The target is human probable carboxypeptidase X1 (CPXM1).

Target sequence: TGCPPLGLESLRVSDSRLEASSSQSFGLGPHRGRLNIQSGLEDGDLYDGAWCAEEQDADPWFQVDAGHPTRFSGVITQGRNSVWRYDWVTSYKVQFSNDSRTWWGSRNHSSGMDAVFPANSDPETPVLNLLPEPQVARFIRLLPQTWLQGGAPCLRAEILAC

Starting nanobody, numbered sequentially along the chain: EVQLLESGGGEVQPGGSLRLSCAASGFTFSSYAISWYRQAPGKQREWVSTIYSGGKTNYAESVKGRFTISRDNAKNTLYLQMSSLRAEDTAVYYCARHGSTSGSYAFDYWGQGTLVTVKP

Computed backbone of the complex, before any changes:
């Protein structure tokens, strides 16, 4: 069997362990970047169904602190669940760290360059990417590279870890 | 540059029909919820109808059964088909893009409006 979910969807990973480079609003903050999270159903709800970076953020990232050294093996992403606006990331890179200061990337063995993972093409369908090699680290970042034209980098995620 | 341009307003007799259009440019039209609002002289702006990014529609109670919102994503155009018009429907009608995230009242872009006058 594959590695189990770290716990973004299940809330085992608390909100305090999720950070991001920026957020469009509190209702699109990193605490909303959890796989299968749903937007509010009424016009007055303040919580939407994704993390979304600011449109002006030149280097967007979404970060998970596993709290201890963890073997990361894969990433599942979805786009933005919303009644207001569809958005989704179409490709991303992955980085790891032990101290949240020094980072290294998941590598494409063929090219020797950082791997670029294909992501989503619609708001809901989850896309799994297994890492070329599992990495042991405390922190993992998803770094959107491309996203829906004219939109913003928005995602929900789950991390697979053993 | 985001632009919304309403058209199709005019004078009409009670019981008549009009179709309003809102031409959109400068953004990915199909990805946004878009609404019609109206404002009669001396009154607050009133929500009329919304078509959501997934195509679901919703209407204010005062217009249900008389107004139909629709969109043509290939033409980047929002429509409001109004029928059985009444004097109370006289207002300037605006289309608005929902640019803020969930729960925000503020819309990030509005059109200039088109006047509908229902004459006795």
């Amino acid at each position: 069997t594959g590695c189990p979910p770290l716990g973004l969807e299940s809330l085992r990973v608390s909100d305090s362990r999720l950070e991001a480079s920026s957020s469009q609003s509190f209702g699109l903050g990193p605490h909303r970047g959890r796989l299968n999270i749903q937007s509010g159903l009424e016009d007055g709800d303040l919580y939407d169904g994704a993390w979304c970076a600011e449109e002006q953020d030149a280097d967007p990232w979404f970060q998970v602190d596993a709290g201890h050294p963890t073997r990361f093996s894969g990433v599942i992403t979805q786009g933005r669940n919303s009644v207001w606006r569809y958005d989704w990331v179409t490709s991303y890179k992955v980085q790891f760290s032990n101290d949240s200061r020094t980072w290294w990337g998941s590598r494409n063995h063929s090219s020797g360059m950082d791997a670029v993972f294909p992501a989503n093409s619609d708001p809901e369908t989850p896309v799994l990417n297994l890492l070329p090699e599992p990495q042991v680290a405390r922190f993992i970042r998803l770094l959107p590279q491309t996203w829906l034209q004219g939109g913003a980098p928005c995602l929900r995620a789950e991390i697979l870890a053993c | 540059e985001v632009q919304l341009l309403e058209s199709g307003g005019g004078e009409v007799q009670p019981g008549g029909s009009l179709r309003l259009s809102c031409a959109a440019s400068g953004f990915t039209f199909s990805s946004y919820a878009i609404s019609w609002y109206r404002q009669a002289p001396g009154k607050q702006r009133e929500w009329v109808s919304t078509i959501y990014s997934g195509g679901k529609t919703n209407y204010a109670e005062s217009v249900k059964g008389r107004f139909t919102i629709s969109r043509d994503n290939a033409k980047n155009t929002l429509y409001l088909q109004m029928s059985s018009l009444r004097a109370e429907d006289t207002a300037v009608y605006y289309c608005a893009r929902h640019g803020s995230t969930s729960g925000s009242y503020a819309f990030d872009y509005w059109g200039q409006g088109t006047l509908v006058t229902v004459k006795p």

All structures and outcomes here are computed predictions rather than measurements, and real binding may differ.

## Design 1

Q: The starting nanobody has no reliable placement on the target, so its Tyr52 (CDR2) and Gly103 (CDR3) have no assignable contacts. Will the target be bound less tightly after Tyr52→Val and Gly103→His?

A: No, predicted binding is equally poor. The nanobody still finds no convincing position, and the starting sequence remains the working design.

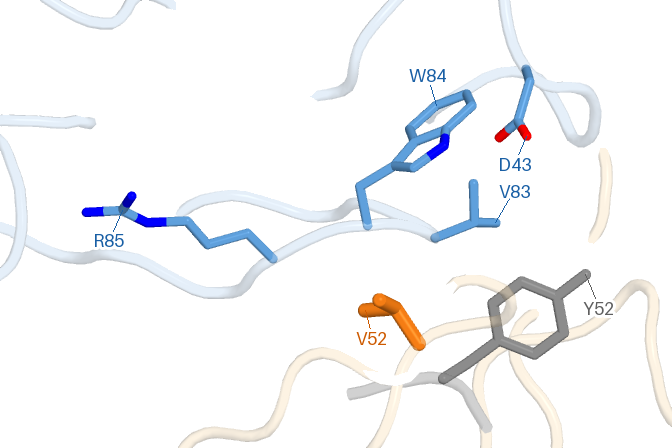
Tyr52→Val, with the old side chain gray, the new one orange, and target Asp43, Val83, Trp84 and Arg85 blue. The close-ups each come from a single predicted structure, whose polar contacts are dashed; only those that persist from model to model count as bonds in the text.

## Design 2

Q: The binder's Thr50 and Ser53, in CDR2, likewise lack defined partners. Does whatever binding there is survive Thr50→Arg and Ser53→Thr?

A: Yes, and predicted binding improves greatly, so both mutations are kept. Arg50 forms a salt bridge with target Asp43 and lies against Trp84. The binder's Thr53 hydrogen-bonds to the backbone of target Ser82 and Val83 and nestles along Val83 through Tyr86. Charge pairing and a close backbone fit plausibly anchor CDR2, though neither mutation can be credited alone.

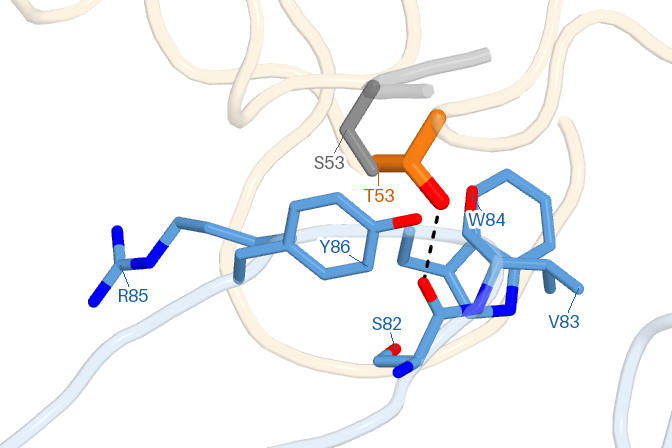
Ser53→Thr beside target Ser82 through Tyr86.

## Design 3

Q: The binder's Lys56 (CDR2) grazes target Leu41, while its His98 and Ser102 (CDR3) rest on target Trp84. If the working design acquires Lys56→Met, His98→Phe and Ser102→Val, which way does binding move?

A: Probably downward, according to the prediction, so the mutations are dropped. The binder sits differently: Met56 meets target Gln38 and Asn81, Phe98 meets target Pro126, and Val102 has no stable partner. Leaving Trp84 may be part of the cost.

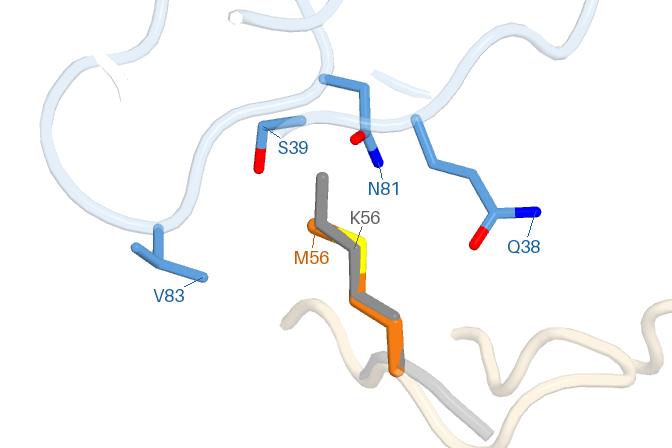
Lys56→Met near target Gln38 and Asn81, with the old binder overlaid on the new pose.

## Design 4

Q: The binder's Lys56 only brushes target Leu41. Is the Lys56→Arg variant a stronger binder than the working design?

A: Yes, it is predicted to be stronger, and Arg56 is kept. It hydrogen-bonds to the backbone of target Leu41. Arginine retains the positive charge, and its longer reach and additional hydrogen-bond donors probably make that bond easier to form.

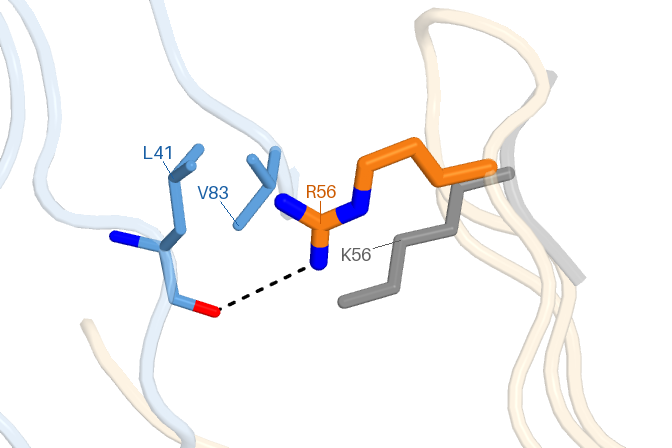
Lys56→Arg with target Leu41 and Val83.

## Design 5

Q: The binder's Arg56 bonds to the backbone of target Leu41. In CDR3, Ser100 hydrogen-bonds to target Gln24 and Arg80, while Phe107 has no lasting contact. Do Arg56→Lys, Ser100→Tyr and Phe107→Tyr weaken or strengthen the grip?

A: They weaken the predicted grip and are discarded. Lys56 loses the backbone bond, and Tyr107 stays unengaged. Tyr100 spreads across a target patch including Gln24, Arg85 and Ala152 and hydrogen-bonds to Asp87, while further bonds appear elsewhere. Undoing Arg56 likely contributes to the decline, which the added contacts do not prevent.

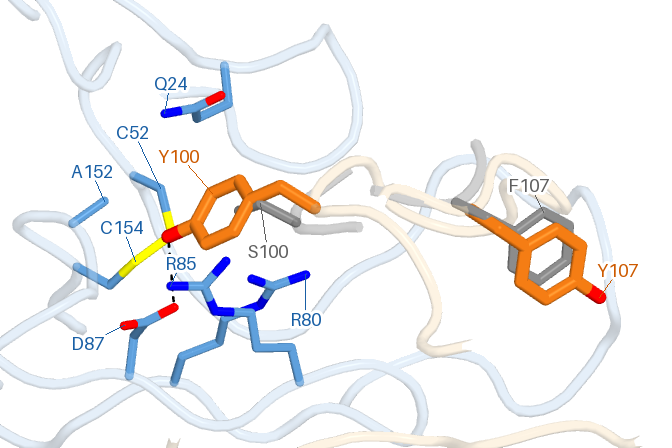
Ser100→Tyr and Phe107→Tyr with target Gln24, Arg80, Arg85 and Asp87.

## Design 6

Q: Thr101, in CDR3, lightly touches target Leu28, Arg80 and Trp84. Is it true, as a colleague suggests, that the Thr101→Pro variant binds more poorly than the working design?

A: No, predicted binding is comparable, and the working design stands. Pro101 leans on target Ser25, and the binder's Ser104 reaches target Asp43. The loop seems to tolerate proline's rigid ring without gaining much from it.

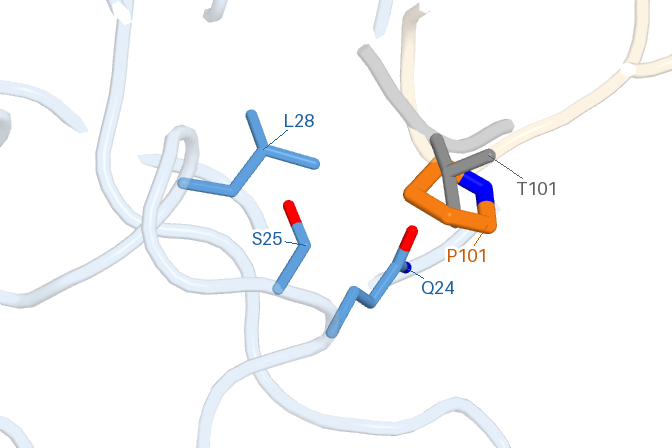
Thr101→Pro with target Gln24, Ser25 and Leu28.

## Design 7

Q: In the working design, Ser102 hydrogen-bonds to target Asp48. Will the target be bound less tightly after Ser102→Arg?

A: No, it is expected to be bound about as tightly, and the mutation is not adopted. Arg102 lies along the target's acidic loop, hydrogen-bonding to Ser39 and the backbone of Gly40, Glu42 and Asp45, while binder Thr53 loses touch with target Arg85. The cost of immobilizing and desolvating a long, charged side chain may cancel the gains.

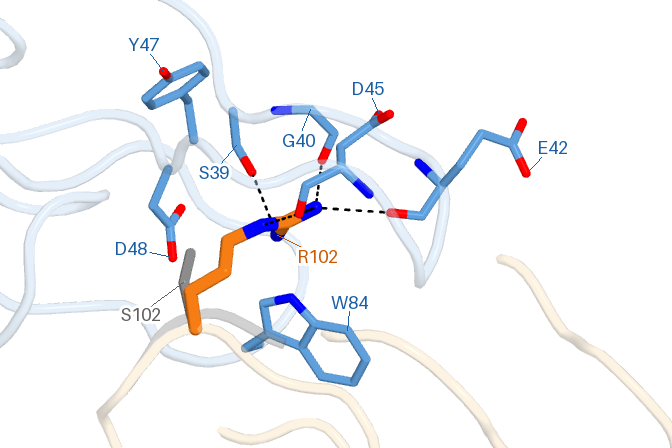
Ser102→Arg with target Ser39, Gly40, Glu42, Asp45 and Asp48.

## Design 8

Q: The binder's Thr101 still skims target Leu28, Arg80 and Trp84. Does binding survive Thr101→Ile intact?

A: No, predicted binding weakens sharply, and threonine stays. The variant can no longer be placed reliably. Isoleucine replaces a hydroxyl with extra hydrophobic bulk, which might disturb the loop's shape, but the faint original contacts do not explain so large a loss.

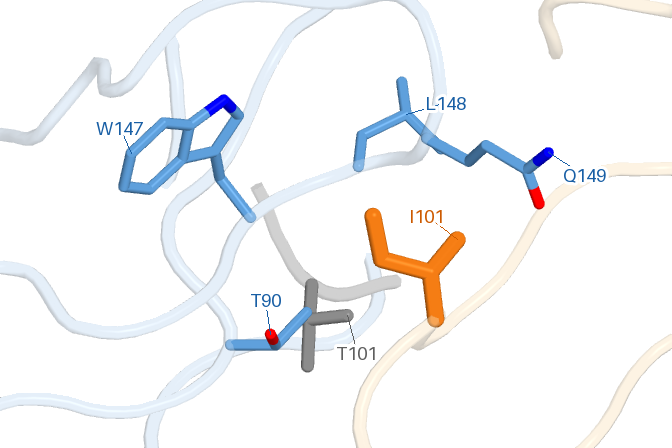
Thr101→Ile near target Thr90, Trp147, Leu148 and Gln149, with the old binder overlaid on the new pose.

## Design 9

Q: Ser31 (CDR1) rests against target Tyr86, with a hydrogen bond between their backbones. Asn58 (CDR2) just reaches target Asp43, and binder Thr101 keeps its light contacts. Which way would binding move with Ser31→His, Asn58→Lys and Thr101→Pro?

A: Slightly upward in the prediction, and all three are carried forward. His31 preserves the Tyr86 contacts and extends to target Trp88 and Leu148. Lys58 forms a salt bridge with target Asp43, while Pro101 makes only glancing contact. Since proline alone changes little, the gain plausibly comes from the ring at 31, the charge at 58, or both.

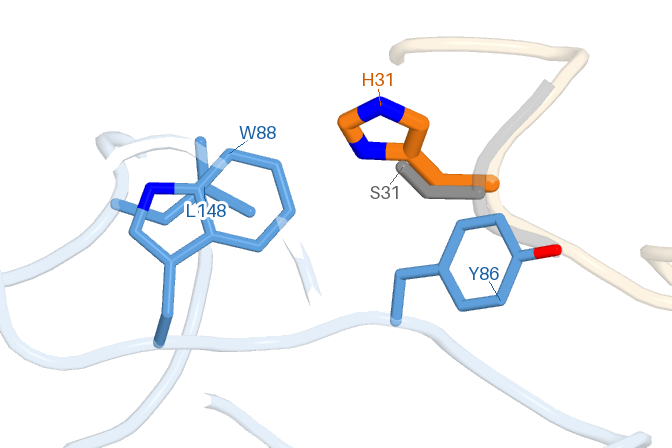
Ser31→His with target Tyr86, Trp88 and Leu148.

## Design 10

Q: In CDR1, His31 and Ala33 lie against target Tyr86 and Trp84 respectively, each bonded backbone to backbone. Binder Lys58 pairs with target Asp43, and binder Ser100 now only grazes target Gln24 and Arg80. Do His31→Met, Ala33→Phe, Lys58→Asn and Ser100→Lys make a stronger binder than the working design?

A: No, it is predicted to be far weaker and is set aside. No dependable binding position remains. Phenylalanine may crowd the close backbone pairing at 33, and asparagine cannot form a salt bridge, but the mutations' effects cannot be separated.

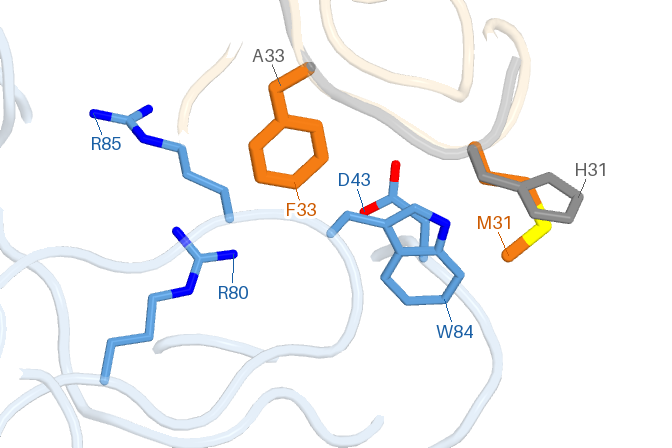
His31→Met and Ala33→Phe near target Asp43, Arg80, Trp84 and Arg85, with the old binder overlaid on the new pose.

## Design 11

Q: Binder Tyr52 hydrogen-bonds to target Asp43 and presses on Val83 and Trp84. The binder's Gly54 brushes target Tyr86, its Lys58 pairs with Asp43, and its His98 touches Trp84. Do Tyr52→Val, Gly54→Met, Lys58→Arg and His98→Trp weaken or strengthen the grip?

A: They greatly weaken the modelled grip, and none is kept. The binder's placement becomes uncertain. Losing tyrosine's ring and hydroxyl could be responsible, as could added bulk at 54 and 98.

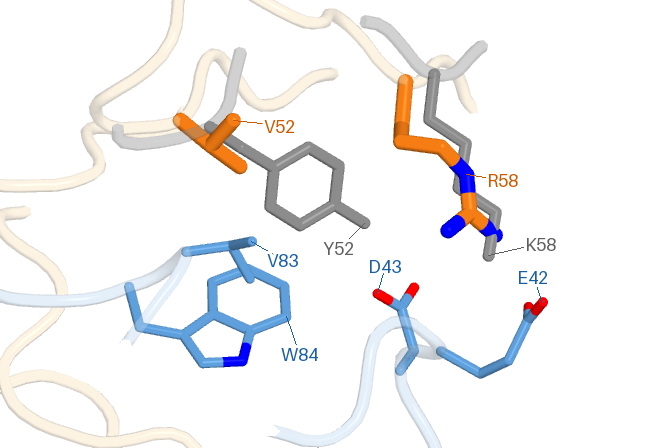
Tyr52→Val and Lys58→Arg with target Glu42, Asp43, Val83 and Trp84.

## Design 12

Q: In CDR3, Gly99 skims target Trp84, Ser102 rests on it, and Ser100 skims target Gln24 and Arg80. The binder's Ser104 and Tyr105 have no consistent partners. Is a colleague justified in expecting poorer binding after Gly99→Asp, Ser100→Tyr, Ser102→Arg, Ser104→Tyr and Tyr105→Asp?

A: No, predicted binding is slightly stronger, and all five join the working design. Both new tyrosines contact target Trp84, with Tyr100 also meeting target Asp48 and Tyr104 meeting target Asp43 and Gly44. The new charged residues make no lasting contact. Aromatic packing around Trp84 is thus a plausible, though unisolated, source of the gain.

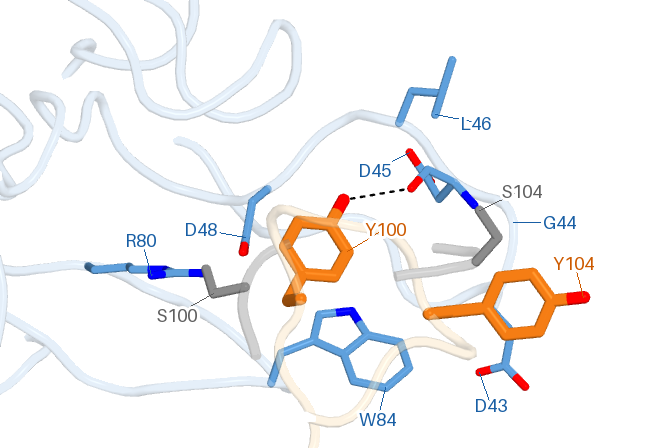
Ser100→Tyr and Ser104→Tyr with target Asp43, Gly44, Asp48 and Trp84.

## Design 13

Q: The side chain of binder Thr53 hydrogen-bonds to the backbone of target Ser82 and Val83. Will the target be bound less tightly after Thr53→Ile?

A: Yes, binding is computed to be looser, so Thr53 stays. Ile53 retains the packing and the backbone-to-backbone bond with target Val83, but its side chain cannot hydrogen-bond. Binder Arg56 also loses its bond to target Leu41, and binder His31 parts from target Trp88. The hydroxyl probably helps hold the interface in register.

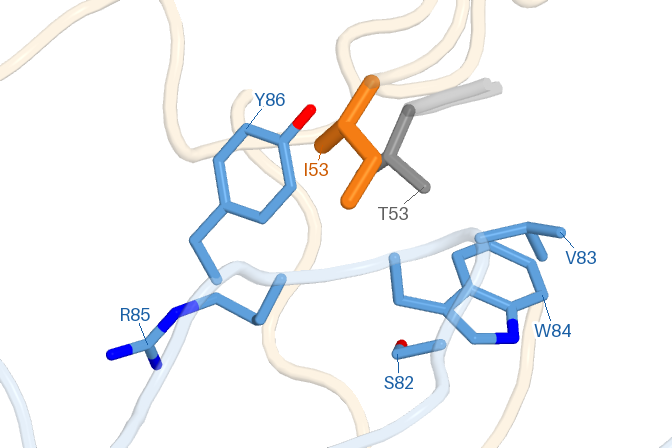
Thr53→Ile beside target Ser82 through Tyr86.

## Design 14

Q: Binder Tyr52 bonds to target Asp43 and contacts Val83 and Trp84, while binder Tyr100 lies against target Asp48 and Trp84. Does binding survive Tyr52→His and Tyr100→Gln intact?

A: No, it is predicted to weaken, and both tyrosines are retained. His52 keeps the packing but bonds to the backbone of target Val83 instead of Asp43. Gln100 leaves Trp84 and bonds to target Gln24. Binder Thr53 and Arg56 also lose bonds to the target backbone, suggesting that the smaller replacements support the surrounding fit less well.

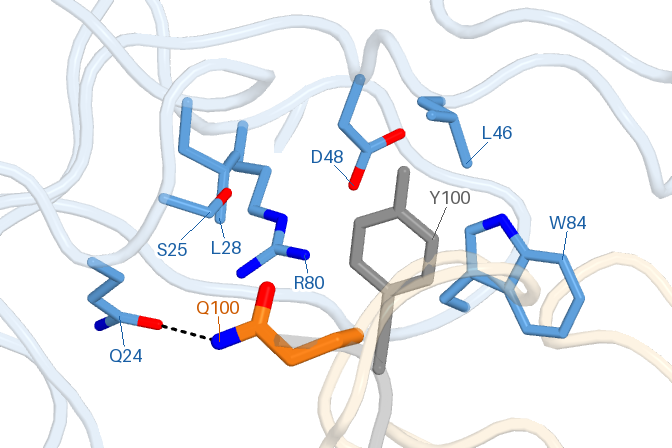
Tyr100→Gln with target Gln24, Asp48 and Trp84.

## What the target favors

Design 12 is the best overall. It is predicted to bind far better than the start, with moderate confidence in its interface.

Final sequence: EVQLLESGGGEVQPGGSLRLSCAASGFTFSHYAISWYRQAPGKQREWVSRIYTGGRTKYAESVKGRFTISRDNAKNTLYLQMSSLRAEDTAVYYCARHDYPRGYDAFDYWGQGTLVTVKP

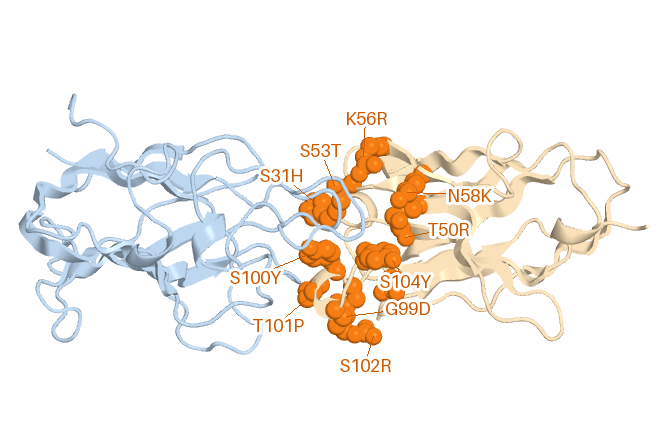
The final complex, with the target pale blue, the binder pale orange, and side chains that differ from the start as orange spheres.

The predictions favor a binder that surrounds target Trp84 and complements target Asp43. The binder's Ala33, Arg50, Tyr52, Thr53, His98, Tyr100 and Tyr104 gather around the tryptophan, while positive side chains at 50 and 58 and the Tyr52 hydroxyl engage the aspartate.

They also favor hydrogen bonds to the target backbone, from threonine at 53, arginine at 56, and the binder's own backbone at 31 and 33. Histidine at 31 extends the contact to target Trp88 and Leu148.

They argue against isoleucine at 53 or 101 and, less certainly because the mutations come in groups, against replacing Tyr52 or adding bulk at 33, 54 or 98. Extra contacts alone, as with arginine at 102, do not ensure stronger predicted binding.